The binder covered a surface of an AraC effector-binding domain-containing protein from Bacillales that was made up of two helical segments, several strand residues and the adjoining loops. Aromatic and aliphatic side chains shared this surface with a number of acidic groups.

Target sequence: MKVVELHEMKLIGIRVVCPGDQYVNEIPKASVELKERLHEIRDVVKPVRLVGAFMVEDVSEEEDGYWVCVEVNDMKQVPEGMVSLVIPKQKYAVQQHKGPNYEIRNTYEKLHHWILENNHERLLRSWHLEISDEWGHGEVNHMEADLYDTIK

Starting minibinder, 64 residues: SIEEEVRSMDLEEFATALVKHGKGDKELFDRLVKAYVESGQFAKSPDATFFGYFLSIIWHKRLR

Structure prediction before any mutation:
Amino acid sequence: MKVVELHEMKLIGIRVVCPGDQYVNEIPKASVELKERLHEIRDVVKPVRLVGAFMVEDVSEEEDGYWVCVEVNDMKQVPEGMVSLVIPKQKYAVQQHKGPNYEIRNTYEKLHHWILENNHERLLRSWHLEISDEWGHGEVNHMEADLYDTIK
Amino acid sequence: SIEEEVRSMDLEEFATALVKHGKGDKELFDRLVKAYVESGQFAKSPDATFFGYFLSIIWHKRLR
């Protein structure tokens, strides 16, 4: 577990907003669509990684949901049905989850505990990131993703 | 109990149960996920790789 500061990120992708129990279907659907339509997005940052972004608390209609995105250098052309999102320069506490995908809450609990033990404070009304290069096509029931909790 | 009921659910039924009963109660959340996985129902899901993202957003919406 470590603290990093990332530069501003420009994202293009698909915003998923639905009832809570529908995210189980809608996130995979958006991820598959984004991968199939990746060629429509200009100037994608290499290597291409799946960037999930969300706010921890519900703050506004415009900030609610889960964004399934890729990082780009330029957002001037956004494909039909996609959106752009800018993540500001921020500090994060970061931990990789590598293991059973149903254990992700345990990884987050350890990360949140580490943040407190190291005298950091989470920013709950800010963008959190989940970044993976597997795009959900890895081993069944397995997840490898970097979990970015925004801190002060 | 809902903990026993989830053992025979499909993925969509389980997602509904988890949101309904596990929201605001992290101990019950964990027990329901464990029961579902142990039942073997999770292994039948067509795309279990994305399940972690679902768990993440549902769990985080319980925080301030």
């Amino acid at each position: 577990m470590k603290v990093v500061e990332l530069h501003e990120m420009k994202l293009i992708g698909i915003r998923v907003v639905c009832p809570g129990d529908q995210y189980v279907n809608e996130i995979p659907k958006a991820s598959v669509e984004l991968k199939e339509r990746l060629h429509e997005i200009r100037d994608v940052v290499k290597p291409v990684r799946l960037v999930g972004a969300f706010m921890v608390e519900d703050v506004s209609e415009e900030e609610d949901g889960y964004w399934v995105c890729v990082e780009v250098n330029d957002m001037k052309q956004v494909p039909e049905g996609m959106v752009s999102l800018v993540i500001p320069k921020q500090k994060y506490a970061v931990q990789q989850h590598k293991g059973p995908n149903y254990e992700i809450r345990n990884t987050y609990e350890k990360l949140h505990h580490w943040i407190l033990e190291n005298n950091h404070e989470r920013l709950l009304r800010s963008w959190h990131l989940e970044i993976s290069d597997e795009w959900g096509h890895g081993e069944v029931n397995h997840m490898e993703a970097d979990l970015y909790d925004t801190i002060k | 109990s809902i903990e026993e009921e989830v053992r025979s659910m499909d993925l969509e039924e389980f997602a509904t149960a988890l949101v309904k009963h596990g929201k605001g109660d992290k101990e019950l959340f964990d027990r329901l996920v464990k029961a579902y996985v142990e039942s073997g129902q999770f292994a039948k899901s067509p795309d279990a790789t994305f399940f972690g993202y679902f768990l993440s957003i549902i769990w985080h919406k319980r925080l301030r």

The binder's second helix lay against target residues G20 to N25, and its third against target Y102 and R105. Its fourth helix reached both regions, as well as the strands and loops. All structures and binding changes described here came from computational prediction, and none was measured experimentally. Each design was made from, and compared with, the best one so far, called the incumbent.

## Design 1: I58T

I58T was predicted to be neutral. The isoleucine, in the fourth helix, had rested against target G20, whereas threonine found no lasting partner. Binder L63 meanwhile gained contact with target Y23, so the loss was probably either minor or compensated. The starting design remained the incumbent.

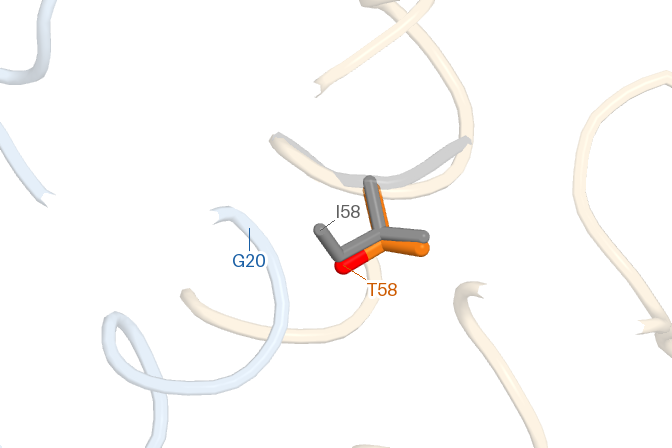
I58T near target G20, with the old side chain in gray, the new one in orange and the target in blue. Dashes in these pictures mark polar contacts in a single prediction; the discussion ignores those that don't recur across predictions.

## Design 2: L55W

With L55W, predicted affinity fell sharply, and the replacement was discarded. Leucine had fitted against target Y102 and I104 from the fourth helix. The tryptophan variant could not be placed reliably on the target, which suggested that the indole ring was too large for that space.

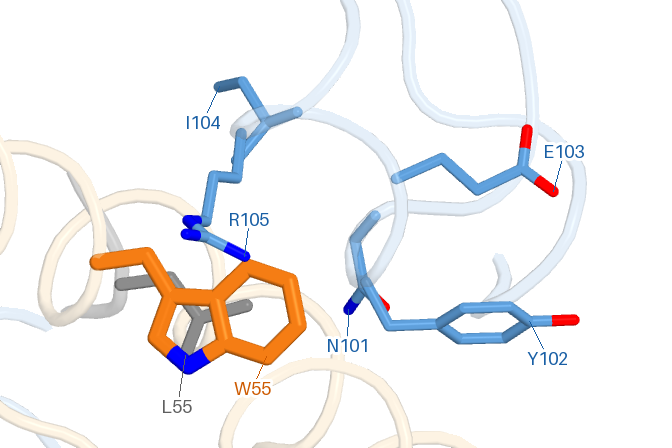
L55W beside target residues N101 to R105.

## Design 3: T16K

T16K left predicted affinity about the same and was not retained. Threonine, in the second helix, had hydrogen-bonded to target D21. Lysine still touched that aspartate, but lost the bond and formed no salt bridge despite its opposite charge. The hydrogen bond therefore appeared dispensable.

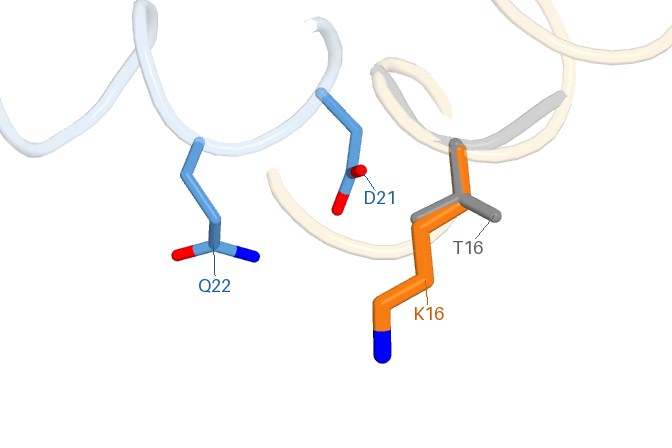
T16K with target D21 and Q22.

## Design 4: A15T

A15T came out behind in the prediction and was dropped. Alanine had sat against target D21 and V24, while threonine touched only V24. Binder E12 also lost its hydrogen bond and packing with target N25. The larger, branched side chain may have kept the second helix from seating closely.

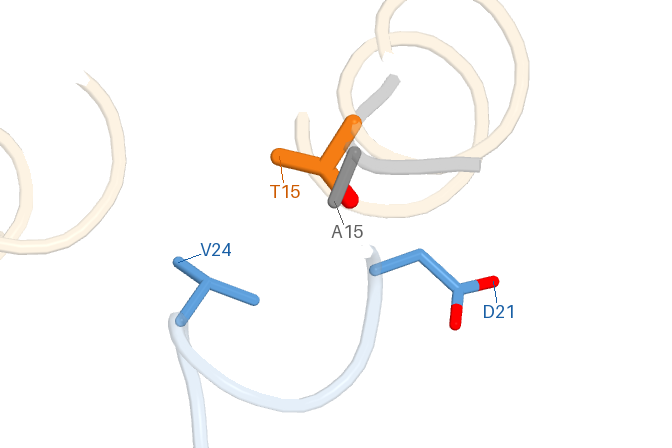
A15T next to target D21 and V24.

## Design 5: D30L+I58L

D30L+I58L was predicted to diminish binding greatly, and the incumbent stood. D30, in the third helix, had formed a salt bridge with target R105, and I58 had met target G20. The variant gave no dependable binding geometry. Loss of the charge pair was a plausible cause, since position 58 had tolerated threonine, but neither leucine was tested alone.

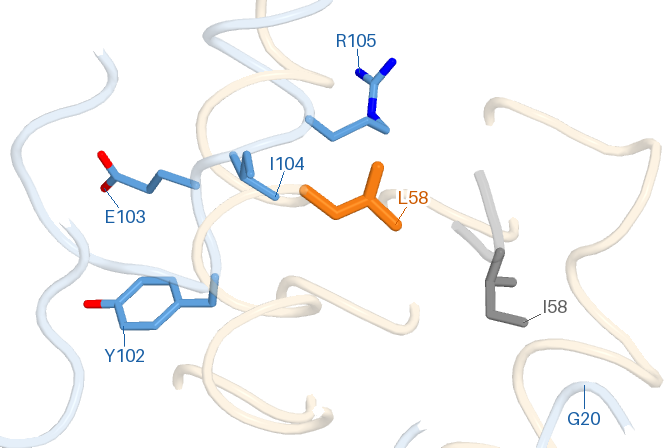
I58L, with the variant laid onto the earlier design's pose, shown with target G20 and Y102 to R105.

## Design 6: F42L

Predicted affinity rose with F42L, and this design became the incumbent. The loop phenylalanine had leaned on target Y102 and N141, whereas leucine only grazed these and target N101. Elsewhere, binder D47 gained contact with target P28 and binder I57 with target F54, while binder V19 lost target G20. Because direct contact shrank, the benefit may have come from a smaller side chain letting the loop and fourth helix settle better.

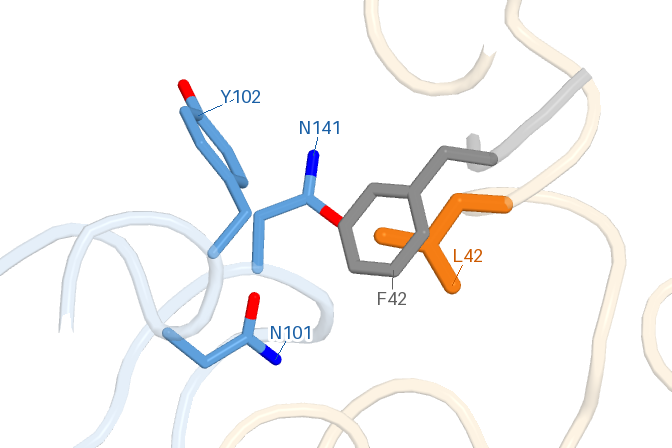
F42L among target N101, Y102 and N141.

## Design 7: D47N

D47N was predicted to be beneficial and was carried forward alongside F42L. This loop residue kept its contact with target P28 and added a hydrogen bond to target N25. Asparagine is about the size of aspartate, but its uncharged amide can donate hydrogen bonds as well as accept them. The new bond, the removal of charge or both probably accounted for the gain.

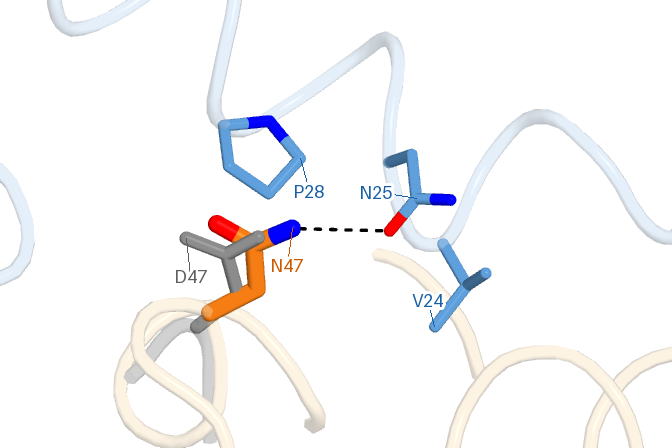
D47N facing target V24, N25 and P28.

## Design 8: F50S

F50S came out level with the incumbent in the prediction and was not kept. Near the start of the fourth helix, phenylalanine had covered target P28, S31, W135 and G136. Serine retained P28 and hydrogen-bonded to target H137. Binder T49 gained contacts with target N101, G138 and E139, while binder F54 lost target D21. The new interactions may have offset the missing aromatic surface.

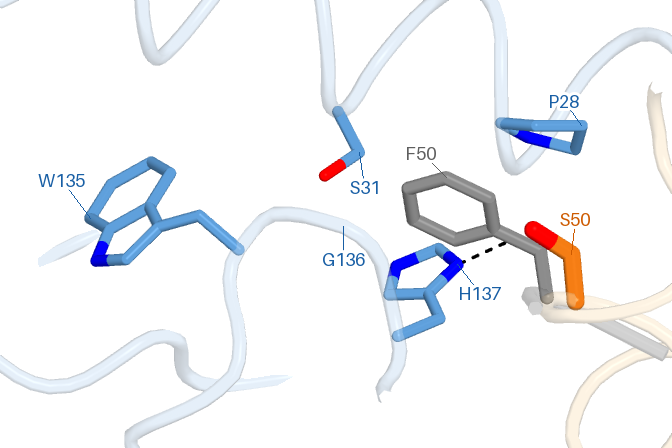
F50S with target P28, S31 and W135 to H137.

## Design 9: G52T

Predicted affinity was essentially unchanged by G52T, so the incumbent stayed. Glycine, in the fourth helix, had scarcely reached the target. Threonine contacted target N101 and M143 and hydrogen-bonded to the N101 backbone, and binder T49 again gained contacts. However, binder F50 lost target W135 and binder F54 lost target D21, suggesting that filling this space merely traded some interactions for others.

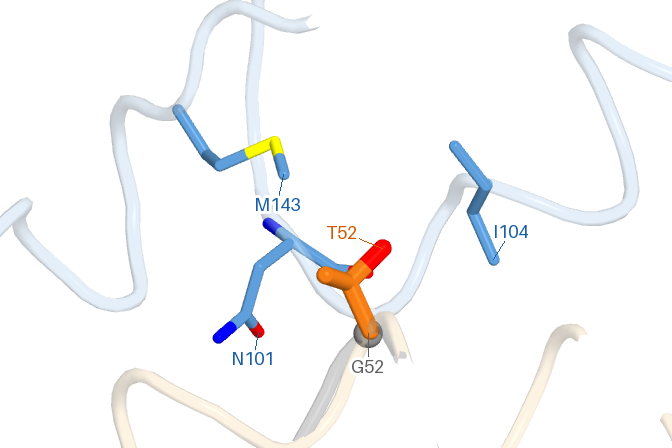
G52T beside target N101, I104 and M143.

## Design 10: F51Y

The prediction for F51Y was neutral, and phenylalanine was retained. In the incumbent this fourth-helix ring touched target N101, and tyrosine extended the contact to target Y102. Binder T49 picked up target G138 and E139, while binder R64 lost its packing against target E57. The hydroxyl seemed to fit without offering a net advantage.

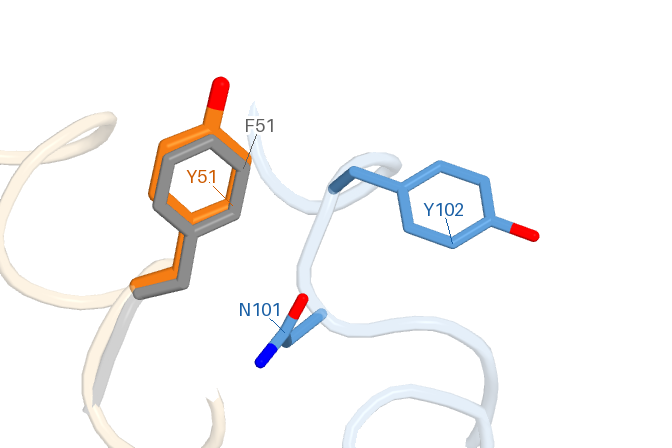
F51Y near target N101 and Y102.

## Design 11: W59Y

W59Y neither raised nor lowered predicted affinity appreciably and was set aside. Tryptophan, in the fourth helix, had lain along target R105, Y108 and H112. Tyrosine preserved these contacts, reached target E109 and hydrogen-bonded to H112. Either aromatic side chain appeared able to cover this face of the target helix.

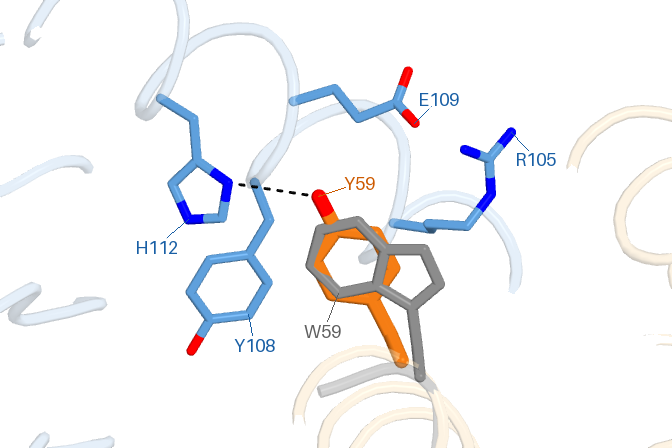
W59Y along target R105, Y108, E109 and H112.

## Design 12: S56E

S56E was predicted to be deleterious and was rejected. Serine, midway along the fourth helix, had hydrogen-bonded to E130 on a target strand. Glutamate lost that bond and pressed against target Y108 and E130, bringing two negative charges together. Binder L55 also lost target I104. The remaining shifts matched those of the neutral G52T design, so repulsion and crowding at the lost hydrogen bond were the likelier explanation.

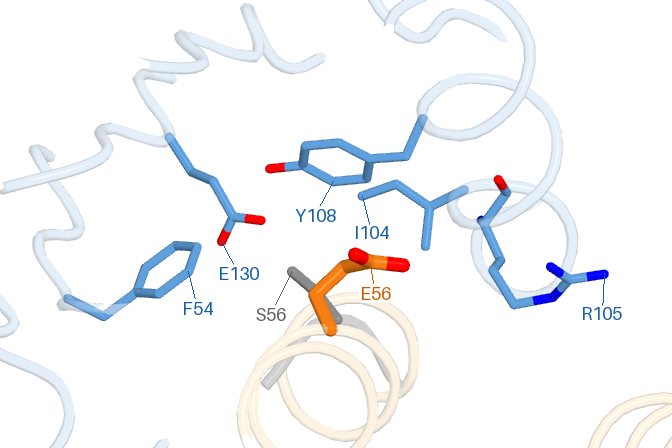
S56E amid target F54, I104, R105, Y108 and E130.

## Design 13: F54Y

The binder replacement F54Y made no clear difference to predicted affinity and was not adopted. Tyrosine kept the fourth helix in contact with target Y23 and V24 but lost target D21, while binder T49 gained target N101, G138 and E139. The ring common to both residues probably supplied the useful packing.

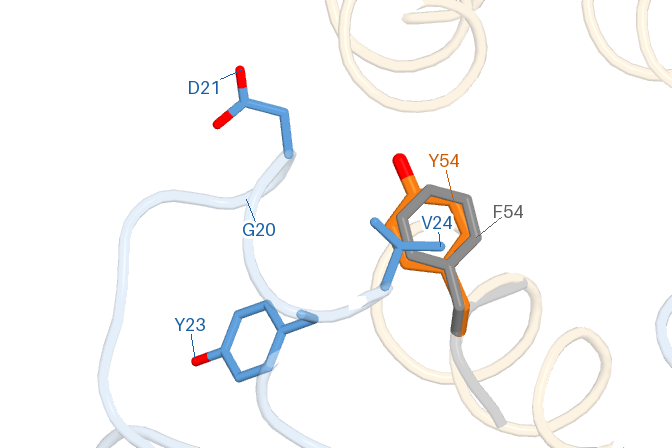
Binder F54Y with target G20, D21, Y23 and V24.

## Design 14: F51S+I58Y

F51S+I58Y came out far behind in the prediction, and neither replacement was kept. The original fourth-helix residues had touched target N101 and G20, respectively, and no trustworthy arrangement of the new complex emerged. Removing a ring at position 51 may have cost packing, and adding one at position 58 may have caused crowding, but the effects could not be separated.

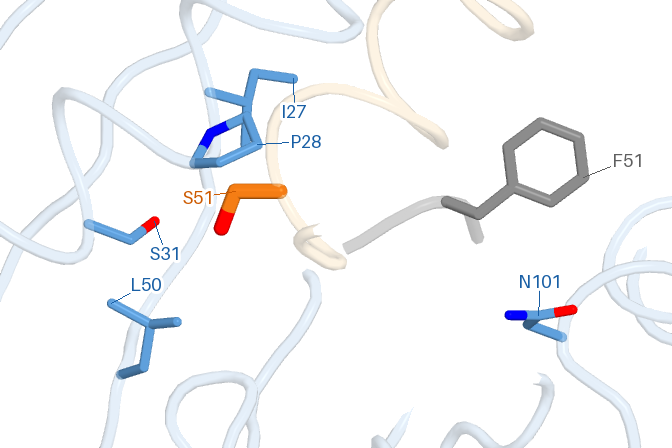
F51S, with the variant laid onto the earlier design's pose, shown with target I27, P28, S31, L50 and N101.

## Design 15: T16S+R64F

T16S+R64F was predicted to be neutral, leaving the incumbent in place. Serine kept the hydroxyl at position 16 and the hydrogen bond to target D21. At the binder's C terminus, arginine had touched target E57 and formed a salt bridge with target D58, whereas phenylalanine made no persistent contact. This terminal charge pair seemed to contribute little.

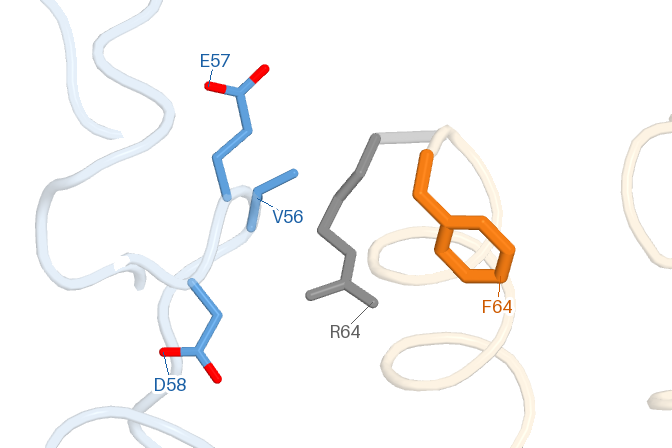
R64F near target V56, E57 and D58.

## Design 16: K34D+T49G

K34D+T49G was predicted to boost binding, and both replacements entered the incumbent. Lysine, in the third helix, had lacked a stable target partner, while aspartate formed a salt bridge with target R105. Threonine, at the start of the fourth helix, had touched target G136 and hydrogen-bonded to its backbone, whereas glycine only brushed target N101, G136 and G138.

Binder V33 and L42 gained contacts with target R105 and V140, respectively, although binder D30 came near the like-charged target E109 and binder F54 lost target D21. The charge reversal offered a ready explanation, but glycine may also have allowed a closer fit, and neither replacement was tested separately.

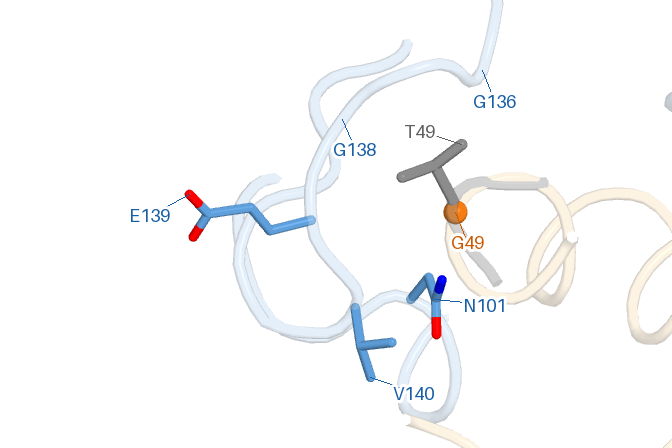
T49G beside target N101, G136 and G138 to V140.

## The resulting interface

The best design carried K34D+F42L+D47N+T49G. Its predicted affinity was far higher than that of the starting design, and its interface was modelled with confidence.

Final sequence: SIEEEVRSMDLEEFATALVKHGKGDKELFDRLVDAYVESGQLAKSPNAGFFGYFLSIIWHKRLR

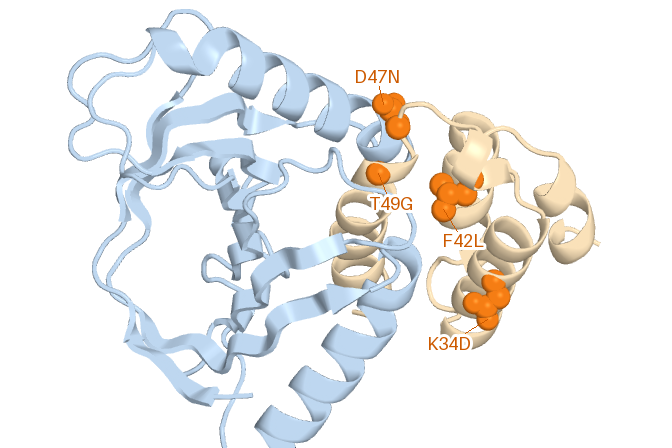
The whole final complex, with the target in pale blue, the binder in pale orange and the side chains that differ from the start as orange spheres.

The fourth helix carried most of the modelled interface. There the predictions favored leucine over tryptophan at position 55, against target Y102 and I104, and a small hydrogen-bonding residue at position 56, facing target E130. Binder positions 51, 54 and 59 each accepted a different aromatic ring. Binder Y53, I57, H60 and K61 contacted the target's strands or adjoining loops, but were never varied.

Around this core, the predictions favored alanine at binder position 15, leucine over phenylalanine at 42, and a neutral amide at 47 within reach of target N25. They also favored designs with aspartates at 30 and 34 beside target R105, the latter tested only together with glycine at 49. Positions 16, 50, 52 and 64 tolerated the replacements tried, and added contacts alone did not ensure higher predicted affinity. The predictions argued against extra bulk at 15 or 55, a negative charge facing target E130, and the paired changes that altered I58 while removing either the aspartate at 30 or the ring at 51.